Mutations of an antibody Fv against a DUF6894 protein

The target was a DUF6894 domain-containing protein from Rhizobiaceae: MKRFYFHVRTTEGLEADYDGIAFAGIEAAQADAKASLFEMMADDLSAGRQTKYLGINITDSLGTILAVVDATAAIERLPKGS

The starting Fv, numbered sequentially along each chain, was: VH: QVQLQESGPGLVKPSQTLSLTCSFSGFSLSFYTEGVGWIRQPSGKGLEWLAHIAGDDDKSYNPSLKSRLTISKDTSKNQVSLKITSVTAADTAVYFCARENRIKSAFLSWGQGTLVTVSS VL: DIQMTQSTSSLSASVGDRVTITCRASQSIRRRLNWYQQKPGKAVKLLIYWASSLQSGVPSRFSGSGSGTDYTLTISSLQQEDFATYFCQQGFSRLYTFGQGTKLEIK

Backbone model:
Amino acid sequence: MKRFYFHVRTTEGLEADYDGIAFAGIEAAQADAKASLFEMMADDLSAGRQTKYLGINITDSLGTILAVVDATAAIERLPKGS
Amino acid sequence: QVQLQESGPGLVKPSQTLSLTCSFSGFSLSFYTEGVGWIRQPSGKGLEWLAHIAGDDDKSYNPSLKSRLTISKDTSKNQVSLKITSVTAADTAVYFCARENRIKSAFLSWGQGTLVTVSS
Amino acid sequence: DIQMTQSTSSLSASVGDRVTITCRASQSIRRRLNWYQQKPGKAVKLLIYWASSLQSGVPSRFSGSGSGTDYTLTISSLQQEDFATYFCQQGFSRLYTFGQGTKLEIK
């Protein structure tokens, strides 16, 4: 198990993750990040708002970027036939 | 649609163990960013967080109550359980379960609550 | 433990008023501050997360602000359905804590 940190990029800046979540590996962390980003974007859209969420940076405890999840990757889960 | 519902005994005698179950739908604890927390509210008082369990089985407990609390999950049944041992009148409260998102660090959806009275 | 303090236990206001509810943390919580609404007989509702982000289904008259230790919830034009108790909660530490609540009553 390795601890990954999920920093959310927004149009208003970066919302840093100070706690982290332990995963078996980066692939599982990326899948969860995509799901969470999808929900945050869907919240804005269902409220009639333009989404402010741009992506999630997945880092280690030192801040080294290990993976990036962009809003376009999360959107690919929204429509049929993606 | 996310739904959570608490179930509990209603009345418990002092010194017994209080057992609570949260049944939920509309989300899955297969994601590690998802969790379920327990929060209680004594009559006329504020909210007190008790415990949380996440999809990776990560658990946290309120430090003042930790020796008396046990949280567990049954992912196949979409259920989370909380036990509180050695109850007293101070444990009389409405008990809520709530869906937690670990990135927002917030409780997104709550059950209606179940009243538990500790009385002899 | 991070202590959350809502110094005002109750407020009286009229429909149409602008209302501000405050919350103070015992240490910096870096905008990991959430607001909830509680009404008798209803499920508790998340209003605001990350100090200022509006949760789905929450009317735009609700807003949040603050940083460090000091945070506010504002209702810009109070509606009849907004009379409730409001709680802040810190999400900076996984050992979550809530403020004591502020009850908003009809004047």

All structures and outcomes reflect a model's prediction of the interface, not laboratory measurements.

The first mutant was VH E34Y/VL R30Y. VH E34 had sat close to the like-charged target E39, and VL R30 against target Y18. The calculation favored the pair, making it the incumbent, or best design so far. VH Y34 hydrogen-bonded to target E39, while VL Y30 kept the Y18 contact. Relief of charge repulsion probably helped, although neither mutation was tested alone.

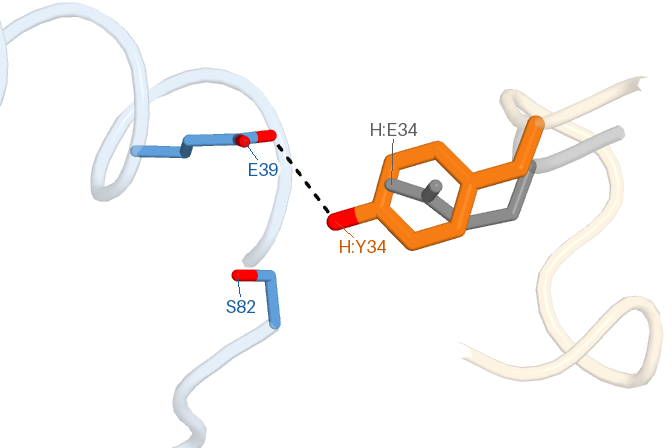
VH E34Y near target E39, with the old side chain gray, the new one orange and target residues blue. The close-ups each come from a single predicted structure, whose polar contacts are dashed; the description keeps to bonds found in a majority of the models.

In VH D58G/VL Y30F/S52T/R94Y, the original VH D58 and VL S52 had only grazed target R3 and E12, respectively. VL Y30 had rested on target Y18, and VL R94 on target D19 near R3. Computed binding went down. The new aromatic residues kept the Y18 and D19 contacts, but VH D56 lost its hold on target A22, a possible indirect cost.

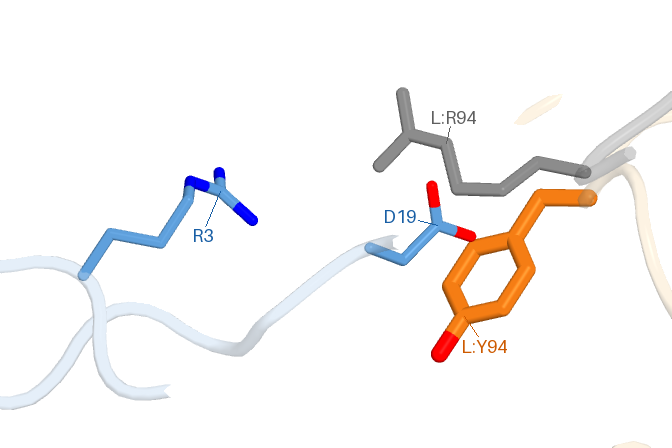
VL R94Y with target R3 and D19.

VH Y32I replaced a CDR-H1 tyrosine that lay against target I21 and F23 and bonded through its backbone to target D32. The modelled interface improved, and the mutation was carried forward. Isoleucine kept the F23 and D32 contacts, while VL R94 gained a salt bridge to target D17 and VL R32 a hydrogen bond to the target E15 backbone. The local contacts did not explain the benefit.

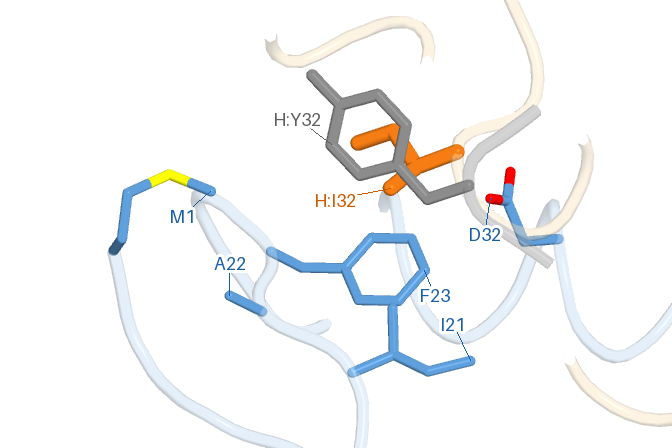
VH Y32I with target I21, F23 and D32.

VH I103R/VL R32F altered an isoleucine touching target F6 and S36 and an arginine that formed a salt bridge with target E15 and bonded to the E15 and A16 backbone. By the model, this mutant was far less likely to bind. It could not be placed reliably on the target. A charge in a hydrophobic site, the loss of the arginine's polar contacts, or both may have been responsible.

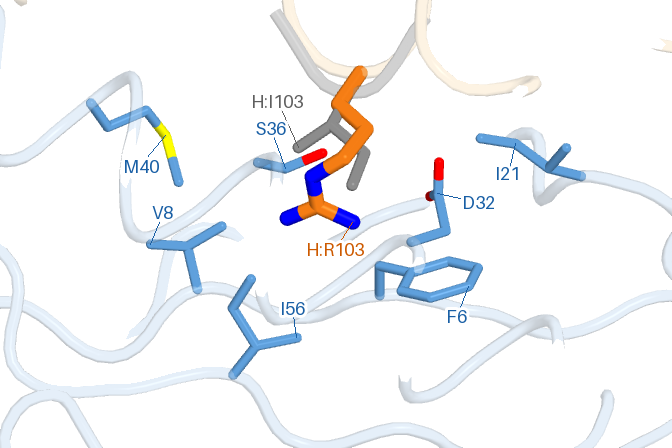
VH I103R with target F6, V8, S36 and M40.

Next came VL S52D/S53G. VL S52 had brushed target K52, and VL S53 had hydrogen-bonded to target K52 and Y53. The pair was expected to reduce affinity. The aspartate formed a salt bridge with K52 but approached the acidic target E12, and glycine gave up both hydrogen bonds. Those costs, with the loss of the bridge from VH R99 to target E39, probably outweighed the new ion pair.

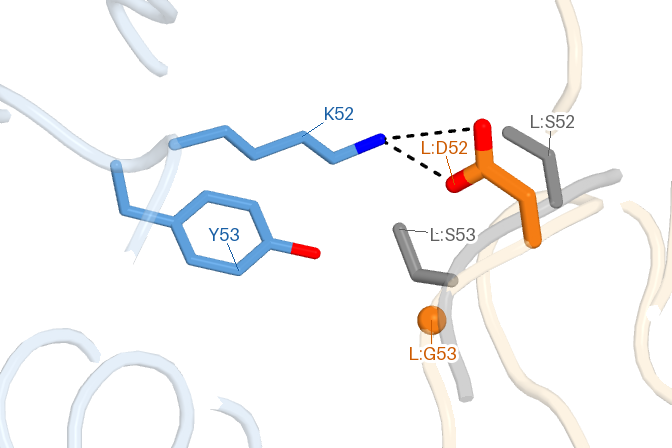
VL S52D/S53G beside target K52 and Y53.

VL Y30D/Y49R/S53R/R94K changed the residues contacting, in order, target Y18; M40, D43 and Y53; K52 and Y53; and D17 and D19 to I21. Computed binding fell sharply, and no dependable binding mode emerged. Placing two arginines near target K52 may have been unfavorable, but the individual effects could not be separated.

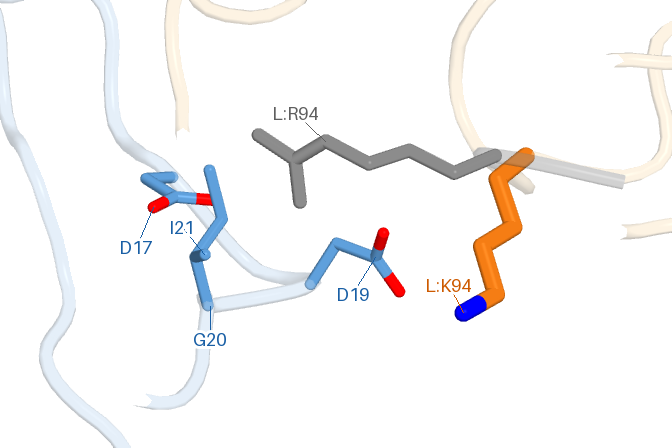
VL R94K with target D17, D19, G20 and I21.

In VH I32F/T33S/I103L/L108I, the outgoing I32 had touched target F23 and D32, and T33 had bonded to target D32 and S36. VH I103 had met target F6 and S36, while VH L108 scarcely reached target E39. The mutant was expected to enhance affinity and became the incumbent. VH F32 covered target I21 as well as F23, VH S33 hydrogen-bonded to target D32, and VH L103 reached target F6 and V8. VH I108 made no stable contact, and VH D56 regained target A22. A closer fit to the hydrophobic strand residues was a plausible reason, though no single mutation could be credited.

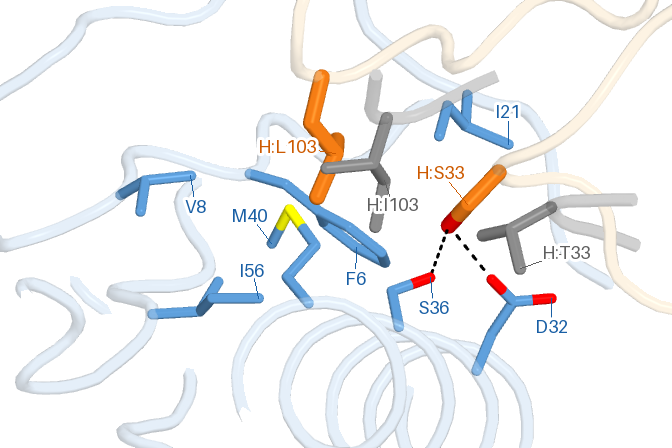
VH T33S/I103L with target F6, V8, D32 and S36.

VH L103I/VL F92Y reverted the leucine lying on target F6 and V8 and added a hydroxyl to the ring against target Y18. The calculation disfavored it. The tyrosine still met Y18, but isoleucine no longer reached V8, suggesting that leucine's branching suited this site better. A cost from the tyrosine could not be excluded.

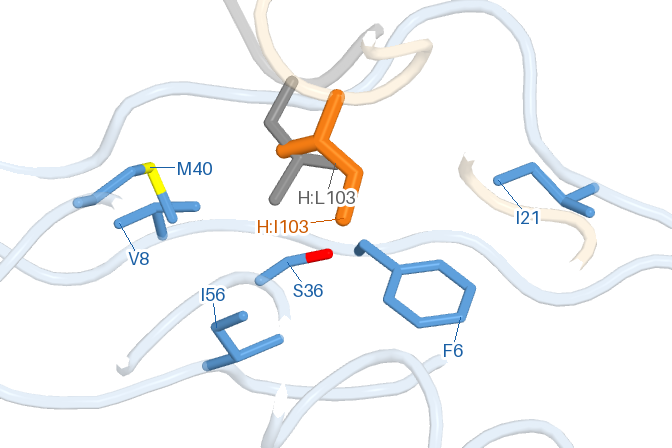
VH L103I with target F6, V8 and M40.

The next mutant was VH S33N/VL W50R/L54E/F92Y. VH S33 had bonded to target D32, VL W50 had spanned target V8, E15 and Y53, and VL L54 and F92 had met target R49 and Y18, respectively. The modelled interface deteriorated. VH N33 bonded to target D32 and S36, and VL R50 and E54 formed salt bridges with target E15 and R49. These apparently did not make up for the tryptophan's packing against Y53 and the bridge from VH R99 to target E39, both of which were lost.

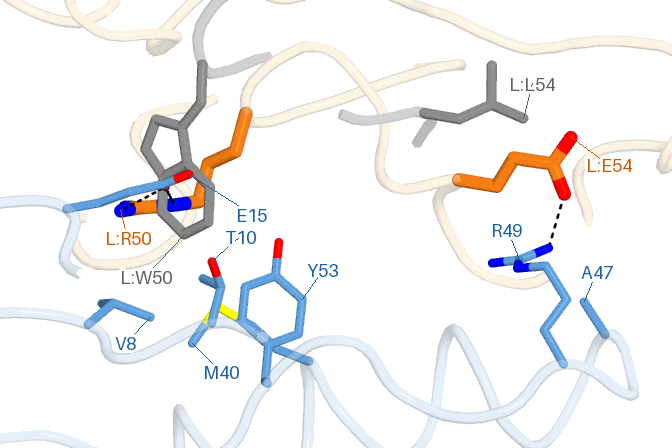
VL W50R/L54E with target V8, E15, R49 and Y53.

VL Y30H replaced a tyrosine that by now only skimmed target Y18. Computed binding was essentially unchanged, and the incumbent stayed. Histidine made the same marginal contact, consistent with a peripheral position.

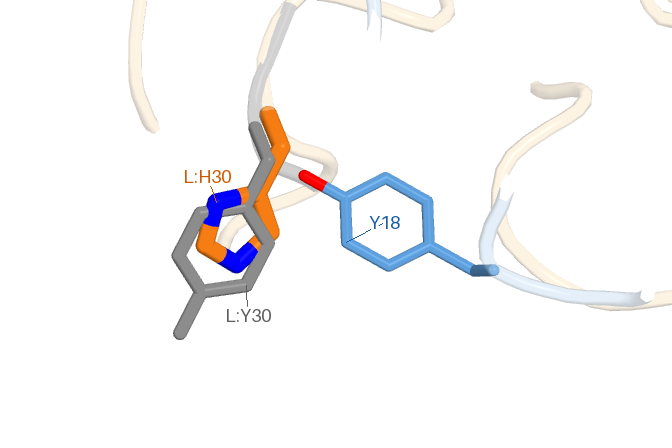
VL Y30H beside target Y18.

VH F32H/VL R94Y exchanged the ring on target I21 and F23 and the arginine on target D19. The calculation showed no clear preference, so neither mutation was kept. Histidine retained F23 and hydrogen-bonded to the target A22 backbone, perhaps offsetting the loss of I21. The tyrosine made little contact with D19.

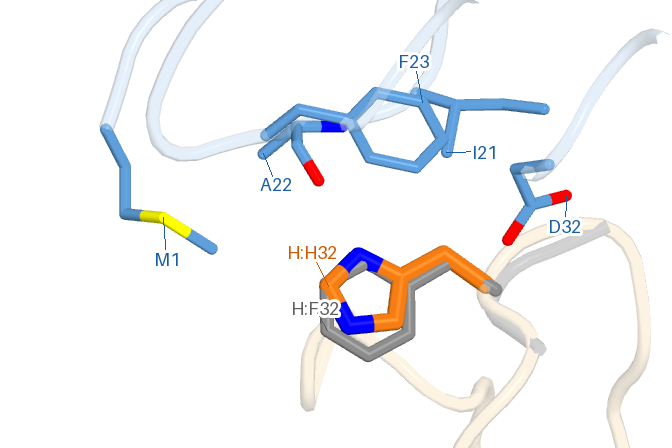
VH F32H with target I21, A22, F23 and D32.

In VH R102E/VL S52K, the original arginine had lain on target I21 and bonded to the G20 backbone, despite the nearby target R3. The serine had grazed target E12. This mutant was strongly disfavored by the calculation. The lysine paired with E12, but the glutamate sat near target D32 and the Fv shifted, losing packing at VH F31, VH F32 and VL L54. Repulsion from the acidic surface may have driven the shift.

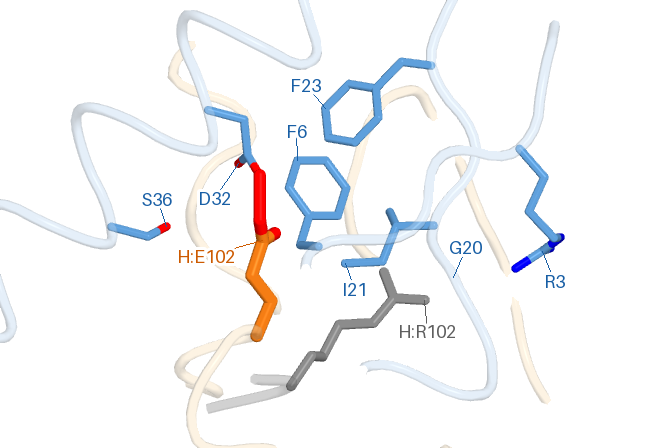
VH R102E with target R3, G20, I21 and D32.

VH R99Y replaced the CDR-H3 arginine that formed a salt bridge with target E39. It was expected to reduce affinity greatly. Tyrosine still hydrogen-bonded to E39, so this single mutation suggested that a neutral partner could not stand in for the positive charge.

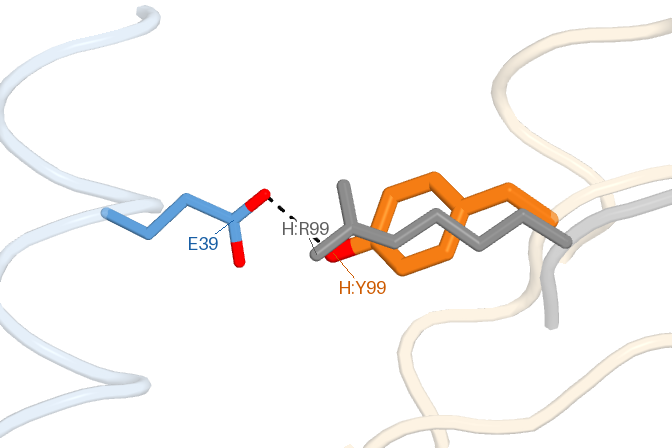
VH R99Y facing target E39.

VH F32I/D56F/VL R32M/F92L followed. VH F32 had covered target I21 and F23, VH D56 and VL R32 had bonded to the target backbone at A22 and A16, respectively, and both VL residues had touched target Y18. The modelled interface deteriorated markedly. VL L92 kept Y18, but VH I32 lost I21, VH F56 found no lasting partner, and VL M32 made only faint contacts. Removing two hydrogen bonds to the target backbone probably contributed.

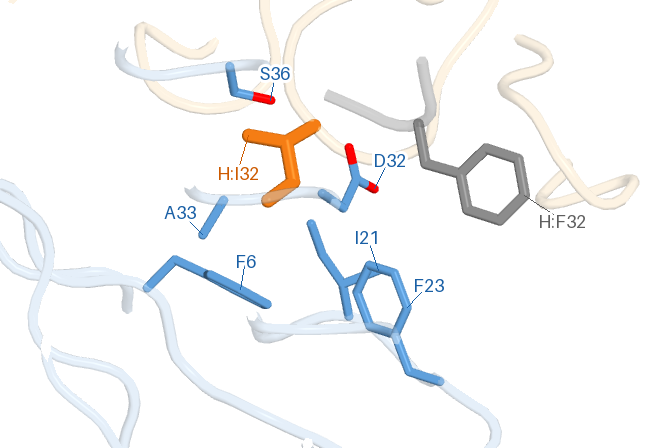
VH F32I with target I21, F23 and D32, the old binder overlaid on the new pose.

VL Y30F/Y49W changed one tyrosine at the edge of target Y18 and another, in the framework, that hydrogen-bonded to target Y53. The model judged binding less likely. VL F30 remained marginal, while tryptophan lay against target M40 and Y53 without the hydrogen bond. Its bulk may have disturbed CDR-H3, where VH R99, R102 and L103 lost interactions with target E39, G20 and V8.

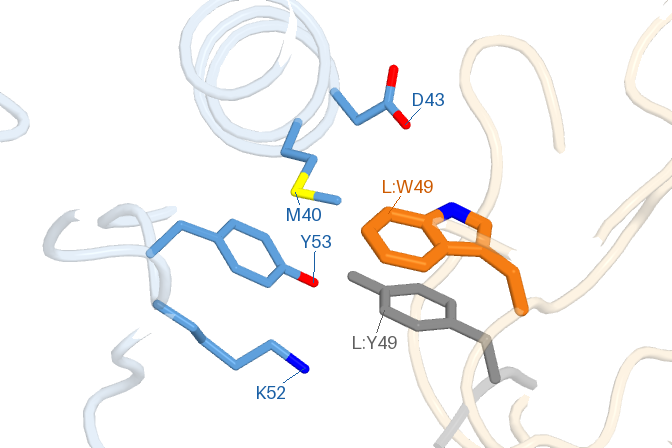
VL Y49W with target M40, D43, K52 and Y53.

VH F31Y added a hydroxyl to the ring resting on target D32 and A35. Predicted affinity held about level, and the incumbent was retained. Tyrosine made the same contacts, suggesting that the hydroxyl was tolerated but added little.

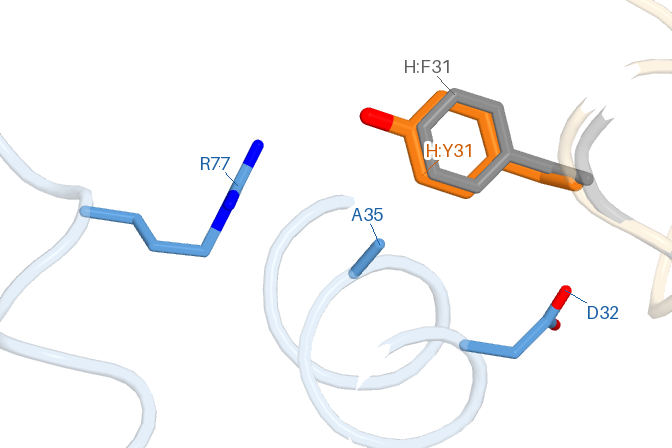
VH F31Y with target D32 and A35.

VH N101I replaced an asparagine in slight contact with target M40. Computed binding dropped. Isoleucine only brushed target E39, while VH F32 and D56 lost their packing against target I21 and A22. Its own contacts offered no explanation, so the effect may have been indirect.

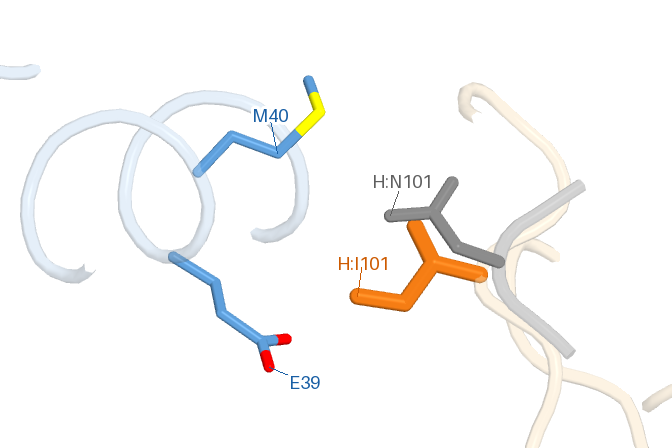
VH N101I near target E39 and M40.

VH F32P/S33T altered two residues whose backbones bonded to target D32, the first also covering target I21 and F23. The pair was disfavored by the calculation. Threonine added contacts with target F6, I21 and S36, but proline kept only F23. Proline has no backbone NH to donate to D32, which probably contributed to the decline.

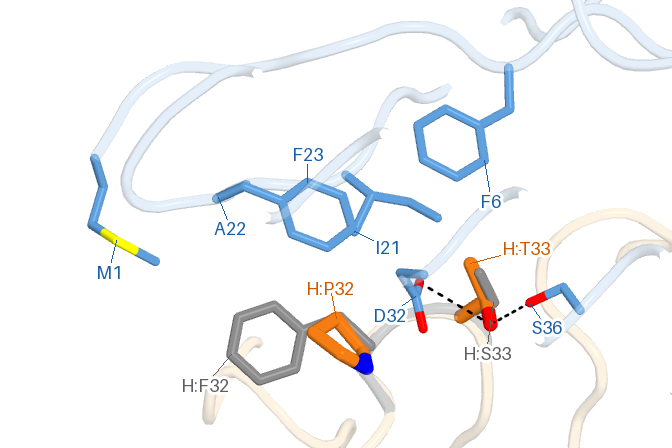
VH F32P/S33T with target F6, I21, F23, D32 and S36.

The best design overall carried VH Y32F/T33S/E34Y/I103L/L108I/VL R30Y. Its interface was confidently predicted, and the calculation strongly favored it over the start.

Its sequence was: VH: QVQLQESGPGLVKPSQTLSLTCSFSGFSLSFFSYGVGWIRQPSGKGLEWLAHIAGDDDKSYNPSLKSRLTISKDTSKNQVSLKITSVTAADTAVYFCARENRLKSAFISWGQGTLVTVSS VL: DIQMTQSTSSLSASVGDRVTITCRASQSIYRRLNWYQQKPGKAVKLLIYWASSLQSGVPSRFSGSGSGTDYTLTISSLQQEDFATYFCQQGFSRLYTFGQGTKLEIK

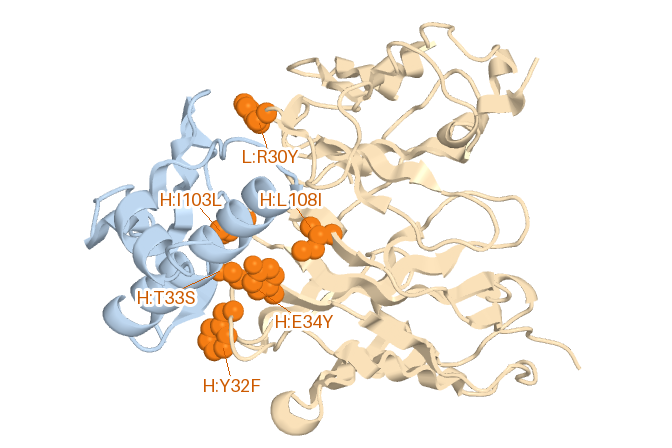
The final complex, with the target pale blue, the binder pale orange and side chains that differ from the start as orange spheres.

Overall, the predictions favored meeting target E39 with arginine at VH 99, the clearest single requirement, and with a neutral hydrogen-bond donor such as tyrosine at VH 34. The preferred design covered target F6 and V8 with leucine at VH 103, and target I21 and F23 with phenylalanine at VH 32, although that position also accommodated isoleucine or histidine in some backgrounds. The backbone at VH 32 and 33 held target D32.

On the less direct evidence of combined mutations, the predictions also favored keeping VH D56, VH R102 and VL R32 as polar partners for the target backbone, and VL Y49, W50 and S53 for packing and hydrogen bonds around target K52 and Y53. VL 30 and VH 31 each tolerated another aromatic residue. Changes to avoid, by the model, included an acid at VH 102, proline at VH 32, isoleucine at VH 101, and charged replacements at VH 103, VL 49 or VL 50, even when these offered a new salt bridge.